# Mutating a minibinder against a Pseudomonas immunity protein

The target is a contact-dependent growth inhibition system immunity protein from Pseudomonas.

Target sequence: MKKTFRSVAKENNSSWQPEAEMSSLTQWYLSIRDIPLEDLQMEDLCRAVRQELFISDLLPIVVSTLEKDLLSGFIDDGELLEAVSRLSPHYWSGNIILAKKMMSLLLEGEDDLAVDPNAVKSASVLKGKLLDIIN

Starting minibinder: SEEDARWEATSLYYDLLDVLDEEEIARLHRDLPALIRAGRGSPRELLAFFQRAREEHAEAFRRQPNALAELRQ

Here is the predicted structure of the unmutated complex.
């Protein structure tokens, strides 16, 4: 079965329930929690990373997306990379192989990133965090 | 700078999505394409647009609990 936020939450024994007066954030989560993680639309993927939802399960999807296009985004180029760059380094510590793959993508894609100064900045921040993990 | 304005506008957009209700988000999306079509979608103008929206909803931003905090992992 394909992973969803609902299935991942169940695997992690989450008891989370929507609040009685549902915020728009909660309504959004409910609208996408049954979508296979690999099928999330770009805006929802970026938003999920910003919300730090089950990052261990989401990062492989994110890295695969960035492998196809380092400048992927919804409102603007590089949104996904920027969202990932904001994550605490500890999210990478459970998957060193994935961290090394992400570093390799950043190094191999330097020319592609160079056209977007914001993406270069995000890549620099992310490289620093990955080095703390890979050492 | 132009790149700083783009980064701030994008970040603020997602912050707004976290606090606005469904009707307010629909209005935001409606007005955003109009700005782009009118040629006013420059990074500085988008930032100004989102900054006004944030100020309009300042109370929501000040008292926002993270409804999804238990799902952060």
């Amino acid at each position: 079965m394909k992973k969803t936020f609902r299935s991942v939450a169940k695997e992690n024994n989450s008891s989370w329930q929507p609040e009685a007066e549902m915020s728009s954030l909660t309504q959004w989560y409910l609208s996408i929690r049954d979508i296979p993680l690999e099928d999330l639309q770009m805006e929802d993927l970026c938003r999920a990373v910003r919300q730090e939802l089950f990052i261990s399960d989401l990062l492989p999807i994110v890295v695969s997306t960035l492998e196809k296009d380092l400048l992927s985004g919804f409102i603007d180029d590089g949104e996904l990379l920027e969202a990932v760059s904001r994550l605490s380094p500890h999210y990478w510590s459970g998957n060193i192989i994935l961290a090394k793959k992400m570093m390799s993508l950043l190094l191999e894609g330097e020319d592609d990133l160079a056209v977007d100064p914001n993406a270069v900045k995000s890549a620099s921040v992310l490289k620093g965090k990955l080095l703390d993990i890979i050492n | 700078s132009e790149e700083d304005a783009r980064w701030e506008a994008t970040s603020l957009y997602y912050d707004l999505l976290d606090v606005l209700d469904e009707e307010e988000i629909a209005r935001l999306h409606r007005d955003l394409p109009a700005l782009i079509r009118a040629g006013r979608g420059s990074p500085r103008e988008l930032l100004a647009f989102f900054q006004r929206a944030r100020e309009e909803h300042a109370e929501a931003f000040r008292r926002q609990p993270n409804a999804l905090a238990e799902l952060r992992q």

Every structure and binding outcome here is a computed prediction, with no laboratory measurement behind it.

## Trial 1: Q73E

Q73E, at the binder's C-terminus, is predicted to be neutral. Gln73 lies against the target's Phe54 and makes backbone-to-backbone hydrogen bonds with Glu52, Phe54 and Ile55. Glu73 only grazes this stretch, and binder Arg72 loses its salt bridge to target Glu52. These tail contacts seem to count for little, and the starting design remains the running best.

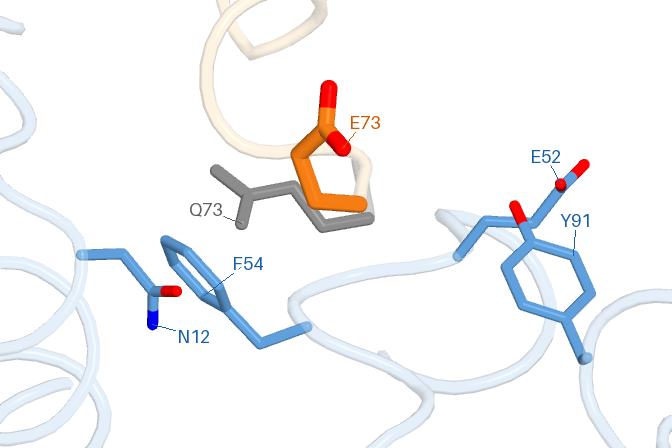
Q73E, with the old side chain in gray, the new one in orange, and target residues Asn12, Glu52, Phe54 and Tyr91 in blue. Only one of the repeated predictions is pictured each time, with dashes for its possible hydrogen bonds; only those that persist from model to model count as bonds in the text.

## Trial 2: R72E

Reversing a charge in the binder's tail with R72E leaves predicted binding about the same. Arg72 pairs with target Glu52 and hydrogen-bonds to the backbone of Gln51. Glu72 instead rests against target Phe54 and bonds to its backbone. The original salt bridge again looks dispensable, but the mutation is not kept.

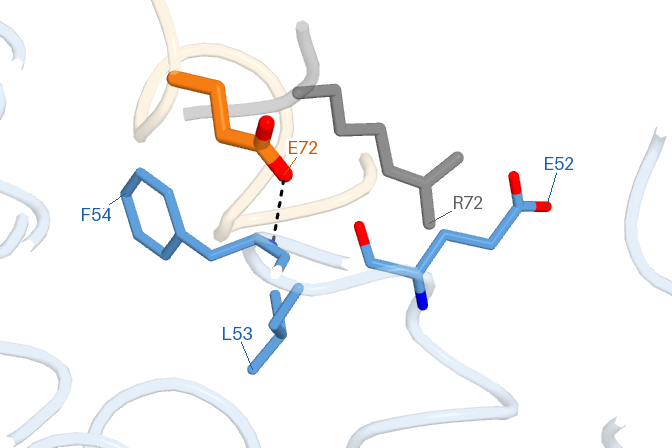
R72E beside target Glu52, Leu53 and Phe54, with the old binder overlaid on the new pose.

## Trial 3: Q73N

Q73N shortens the binder's last side chain, and the modelled interaction holds steady. Asn73 keeps the contact with target Phe54 and the backbone bond to Ile55, while giving up the glutamine's other backbone bonds. The full set appears unnecessary, and Gln73 stays.

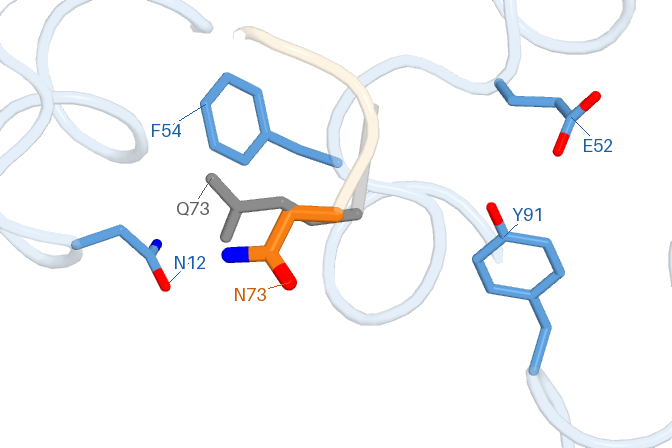
Q73N with target Asn12, Glu52, Phe54 and Tyr91.

## Trial 4: L17Y

With L17Y, in the binder's first helix, the modelled interaction gets much stronger. Leu17 touches target Arg47 and bonds to it through the backbone. Tyr17 lies against target Glu43 and Ile75, and its hydroxyl allows a hydrogen bond to Glu43.

The binder also shifts. Its Trp7 trades a hydrogen bond to target Glu82 for one to Ser122 and gains contact with Val125, while its Arg6 loses a salt bridge to target Asp76. The gain may therefore owe more to the new seating than to the tyrosine's own contacts. This design becomes the running best.

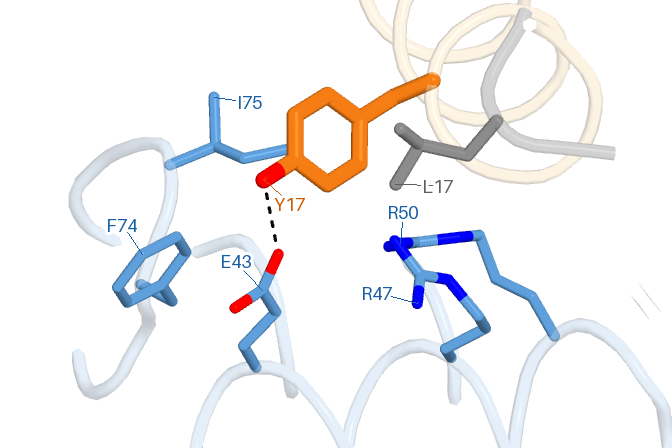
L17Y among target Glu43, Arg47, Arg50, Phe74 and Ile75.

## Trial 5: E70S

E70S, in the binder's fourth helix, makes no real difference to predicted binding. Glu70 leans on target Trp16 and hydrogen-bonds to its backbone, whereas the short serine hardly reaches Ser14 and Trp16. Binder Gln64 gains a bond to the backbone of target Leu25, which may compensate. The running best keeps Glu70.

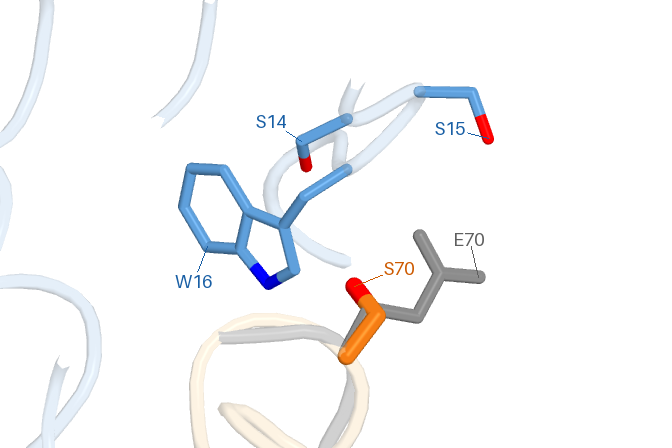
E70S next to target Ser14, Ser15 and Trp16.

## Trial 6: Q73Y

Q73Y puts an aromatic ring at the binder's C-terminus and gives a far poorer predicted binder. Gln73 bonds to the backbone of target Glu52, Phe54 and Ile55, but the tyrosine variant cannot be placed reliably, so there are no new contacts to explain the drop. Since glutamate and asparagine are tolerated in the starting design, bulk is one possible cause. The mutation is discarded.

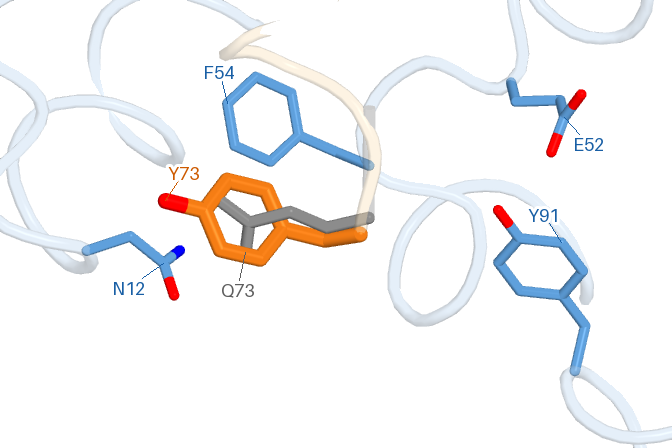
Q73Y with target Asn12, Glu52, Phe54 and Tyr91.

## Trial 7: D18N

Predicted binding is much weaker with D18N, in the first helix. Binder Asp18 forms salt bridges with target Arg47 and Arg50 and a hydrogen bond with Gln51. Asparagine has nearly the same shape but no charge, and it only brushes these residues. The likely cost is that a polar network disappears with nothing to replace it. Asp18 is retained.

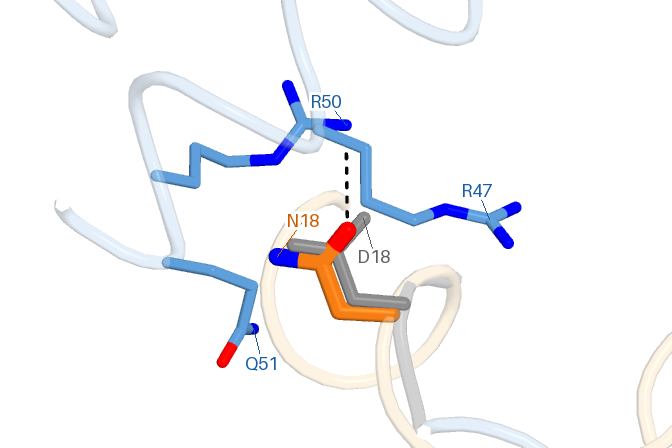
D18N with target Arg47, Arg50 and Gln51.

## Trial 8: P65E

P65E, in the fourth helix, is predicted to be beneficial. Neither proline nor glutamate makes lasting contact with the target here. Nearby, binder Gln64 gains contact with target Ser23, and binder Leu68 loses contact with target Leu53. These changes do not clearly explain the result, although replacing proline, which lacks a backbone amide hydrogen, may help the helix form. The running best now carries L17Y/P65E.

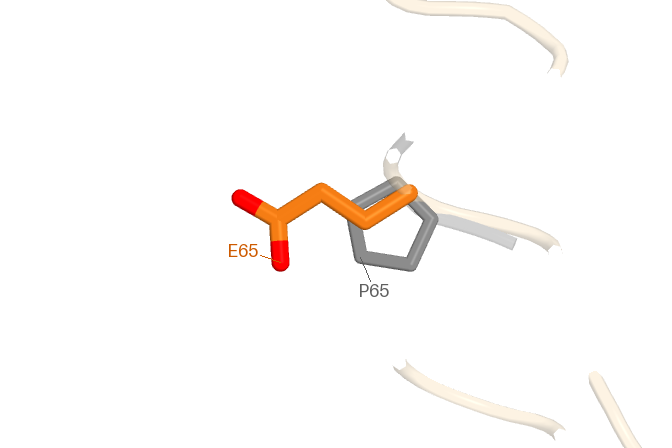
P65E, with no target residue near enough to be drawn.

## Trial 9: L68M

L68M, also in the fourth helix, is level with the running best by the score. Leu68 sits in a hydrophobic patch formed by target Trp16, Leu25 and Tyr29. Methionine loses Trp16 but still meets Leu25 and Tyr29, suggesting that another nonpolar side chain of similar size can serve. Leu68 stays.

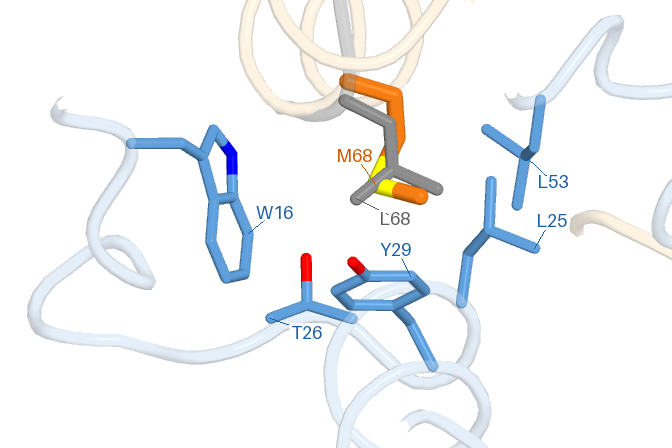
L68M among target Trp16, Leu25, Thr26, Tyr29 and Leu53.

## Trial 10: Y14K

The modelled interaction is essentially unchanged by Y14K, midway along the first helix. Tyr14 fits among target Arg50, Ile75, Glu79 and Glu82. Lysine's long chain preserves much of that packing, and its amine forms salt bridges with target Asp76 and Glu82. Charge pairing in this acidic patch may offset the loss of the ring. The mutation is not carried forward.

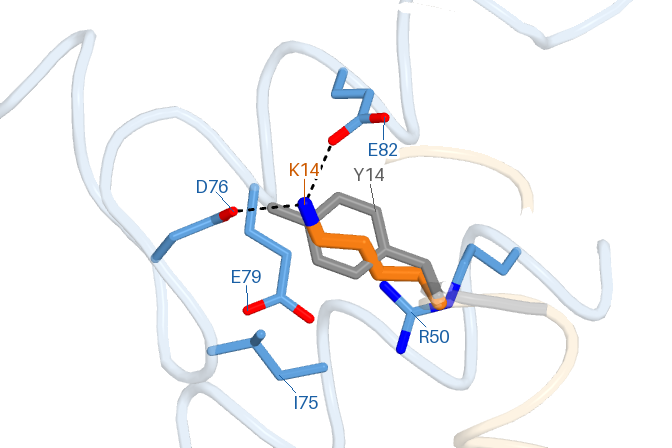
Y14K surrounded by target Arg50, Ile75, Asp76, Glu79 and Glu82.

## Trial 11: A67S

A67S adds a hydroxyl to the fourth helix and is predicted to be neutral. Ser67 keeps the alanine's backbone hydrogen bond to target Trp16 and adds bonds to Glu19 and Ser23. Such bonds often just replace ones made with water, which could be why they bring no gain. The binder keeps Ala67.

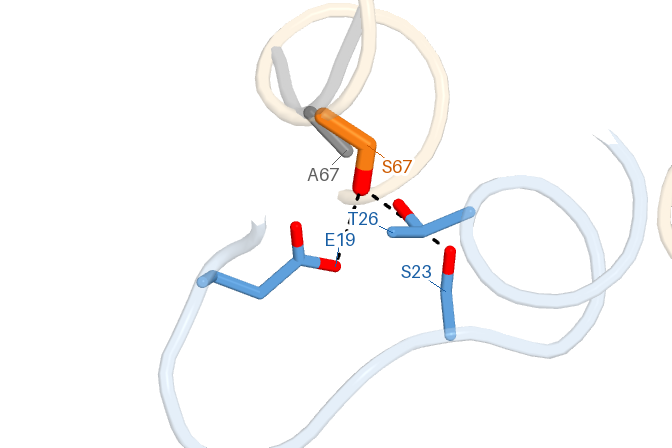
A67S near target Glu19, Ser23 and Thr26.

## Trial 12: D18Q

D18Q, a change to a longer, uncharged side chain, is inferior by the score. Gln18 still touches target Arg47 and Arg50 and hydrogen-bonds to the latter, but it lacks the aspartate's salt bridges and bond to Gln51. Binder Tyr17 also loses its hold on target Glu43. The amide seems only a partial substitute, and it is dropped.

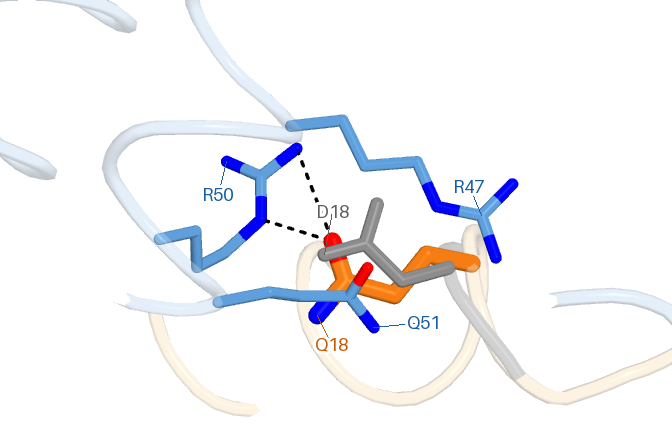
D18Q with target Arg47, Arg50 and Gln51.

## Trial 13: E70F

With E70F, in the fourth helix, the modelled interaction gets weaker. Phe70 cannot make the glutamate's hydrogen bond to the backbone of target Trp16, and it only skims Ser14 and Trp16. Serine gives up that bond without penalty, so the cause probably lies elsewhere. The ring may disturb the binder's C-terminal end, where Leu71 and Gln73 both lose backbone bonds to target Phe54. Glu70 remains.

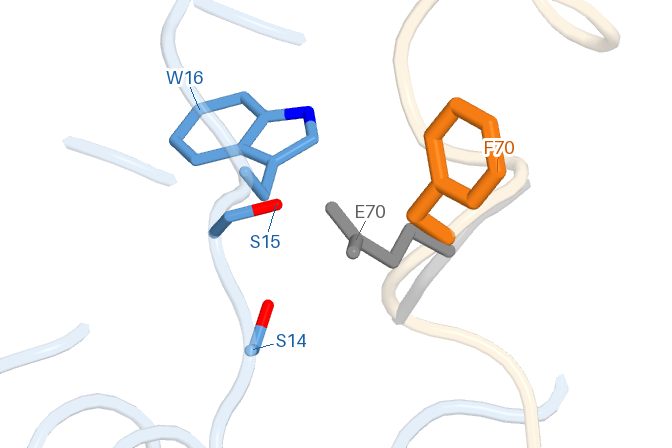
E70F next to target Ser14, Ser15 and Trp16.

## Trial 14: L68E

L68E brings another charge into the fourth helix and is predicted to be deleterious. Where leucine nestles against target Trp16, Leu25 and Tyr29, glutamate contacts Gln51 instead. Binder Ala67 also loses its backbone bond to target Trp16. Together with the tolerated methionine, this suggests the patch needs a nonpolar partner. The running best is unchanged.

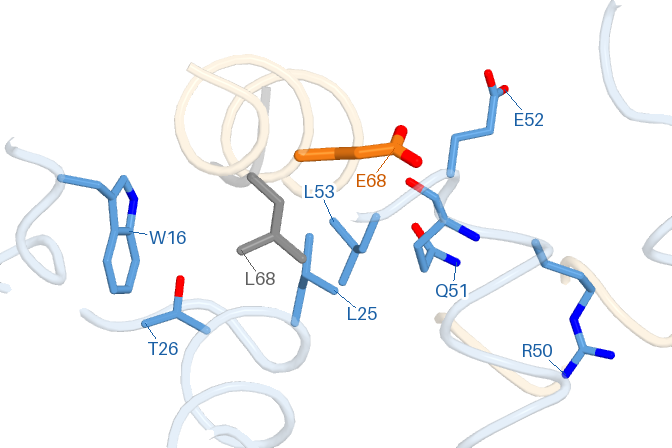
L68E with target residues including Trp16, Leu25, Gln51 and Leu53.

## Trial 15: D18F

D18F, in the first helix, makes a much poorer predicted binder. The aspartate's salt bridges and hydrogen bond give way to ring contacts with target Ser24, Leu25, Trp28 and Arg47. The binder moves, so that its Asp4 loses a salt bridge to target Lys121 and its Trp7 parts from target Asn118 and Lys121. Packing alone apparently cannot replace the polar anchoring, and the mutation is set aside.

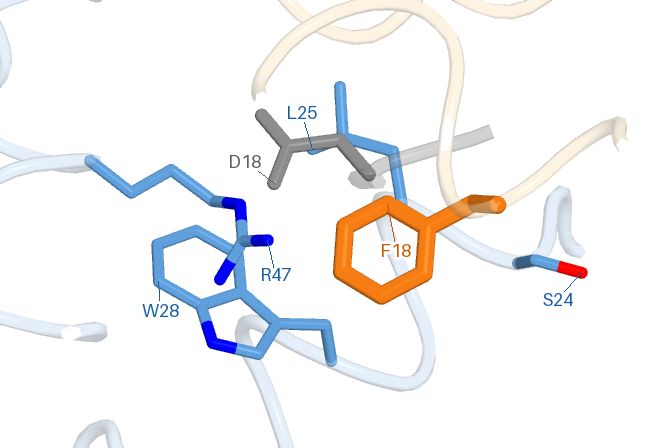
D18F beside target Ser24, Leu25, Trp28 and Arg47, with the old binder overlaid on the new pose.

## Trial 16: Y17L

Y17L restores the original leucine, and predicted binding stays about the same. Leu17 keeps the contact with target Ile75 but loses the tyrosine's packing and hydrogen bond with Glu43.

The contacts do not fully explain why undoing a large gain costs so little. The binder now carries Glu65, and its Trp7 retains the contacts with target Ser122 and Val125 gained in trial 4, so the new seating may persist without tyrosine. Tyr17 stays in the running best.

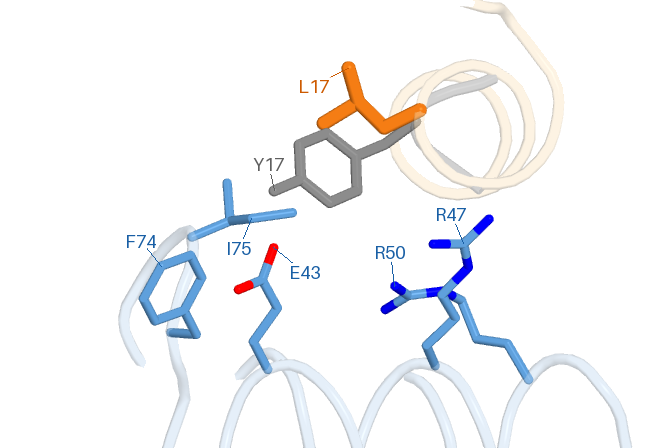
Y17L among target Glu43, Arg47, Arg50, Phe74 and Ile75.

## Trial 17: R6Y

R6Y, early in the first helix, is neither superior nor inferior by the score. Arg6 makes only glancing contact with target Asn118, while Tyr6 settles against it. Nothing else changes at the interface, and this extra packing seems too minor to matter. Arg6 is kept.

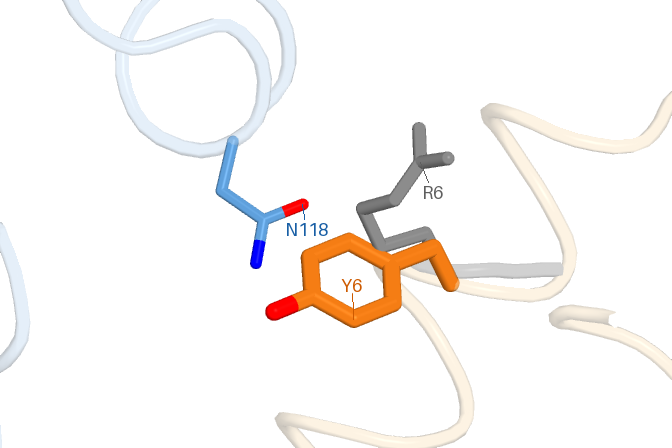
R6Y beside target Asn118.

## Trial 18: D18Y

D18Y, in the first helix, is predicted to be neutral. Tyr18 gives up the aspartate's salt bridges but lies against target Arg47, Arg50 and Ile75, with a backbone bond to Arg47. It also hydrogen-bonds to target Glu79, which phenylalanine's side chain cannot do, and binder Asp15 takes over the salt bridge to target Arg50. The charge at position 18 thus appears replaceable when other polar links make up for it. With no gain, Asp18 stays.

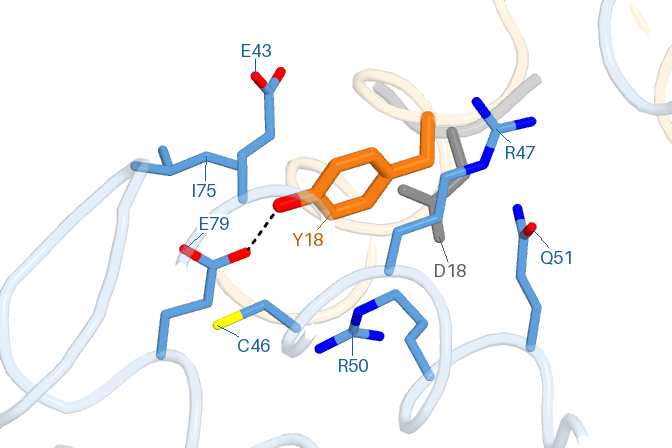
D18Y with target residues including Arg47, Arg50, Gln51, Ile75 and Glu79.

## Trial 19: L71I

L71I, at the end of the fourth helix, has little effect on the modelled interaction. Isoleucine keeps the leucine's contacts with target Trp16 and Tyr29 but loses both the packing and the backbone bond with Phe54. Covering Trp16 and Tyr29 may be enough here. The mutation is not adopted.

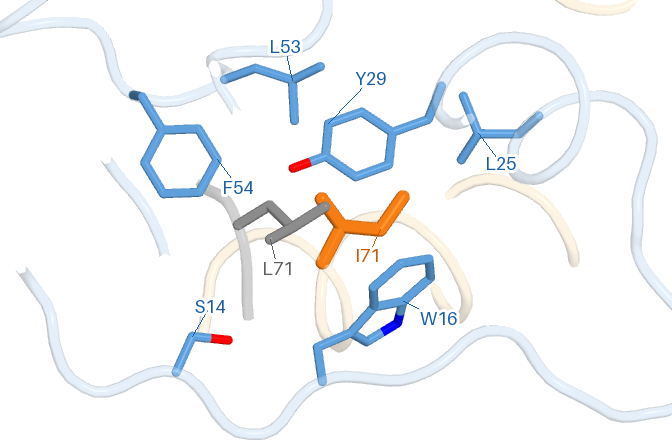
L71I with target residues including Trp16, Leu25, Tyr29 and Phe54.

## The final design: L17Y/P65E

The best design overall carries L17Y/P65E, and its predicted binding is far stronger than that of the starting design.

Final sequence: SEEDARWEATSLYYDLYDVLDEEEIARLHRDLPALIRAGRGSPRELLAFFQRAREEHAEAFRRQENALAELRQ

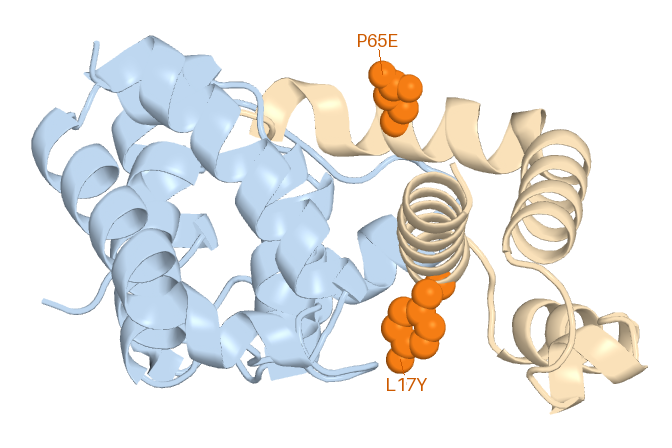
The final complex, with the target in pale blue, the binder in pale orange and the side chains changed by L17Y/P65E as orange spheres.

## What this target wants from a binder

The predictions favor a first helix that combines large side chains with well-placed acids. Binder Trp7 lies among target Glu82, Asn118, Lys121, Ser122 and Val125, while binder Asp4 and Asp15 pair with target Lys121 and Arg86, although no trial tests these positions. Binder Tyr13, Tyr14 and Tyr17 gather around target Ile75. Position 14 also accepts lysine. Tyrosine at 17 brings a large predicted gain in the starting design, though leucine does about as well once Glu65 is present.

Binder position 18 is especially sensitive. The models favor aspartate facing target Arg47 and Arg50, and tyrosine, with its own polar contacts, is the only replacement tried that matches it.

In the fourth helix, the predictions favor nonpolar residues against the target's patch around Trp16 and Tyr29: leucine or methionine at 68, and leucine or isoleucine at 71. They also prefer glutamate to proline at 65, just off the interface. The tail binds largely through its backbone and tolerates the polar replacements tried.

The predicted changes to avoid in the binder are asparagine, glutamine or phenylalanine at 18, glutamate at 68, phenylalanine at 70 and tyrosine at 73.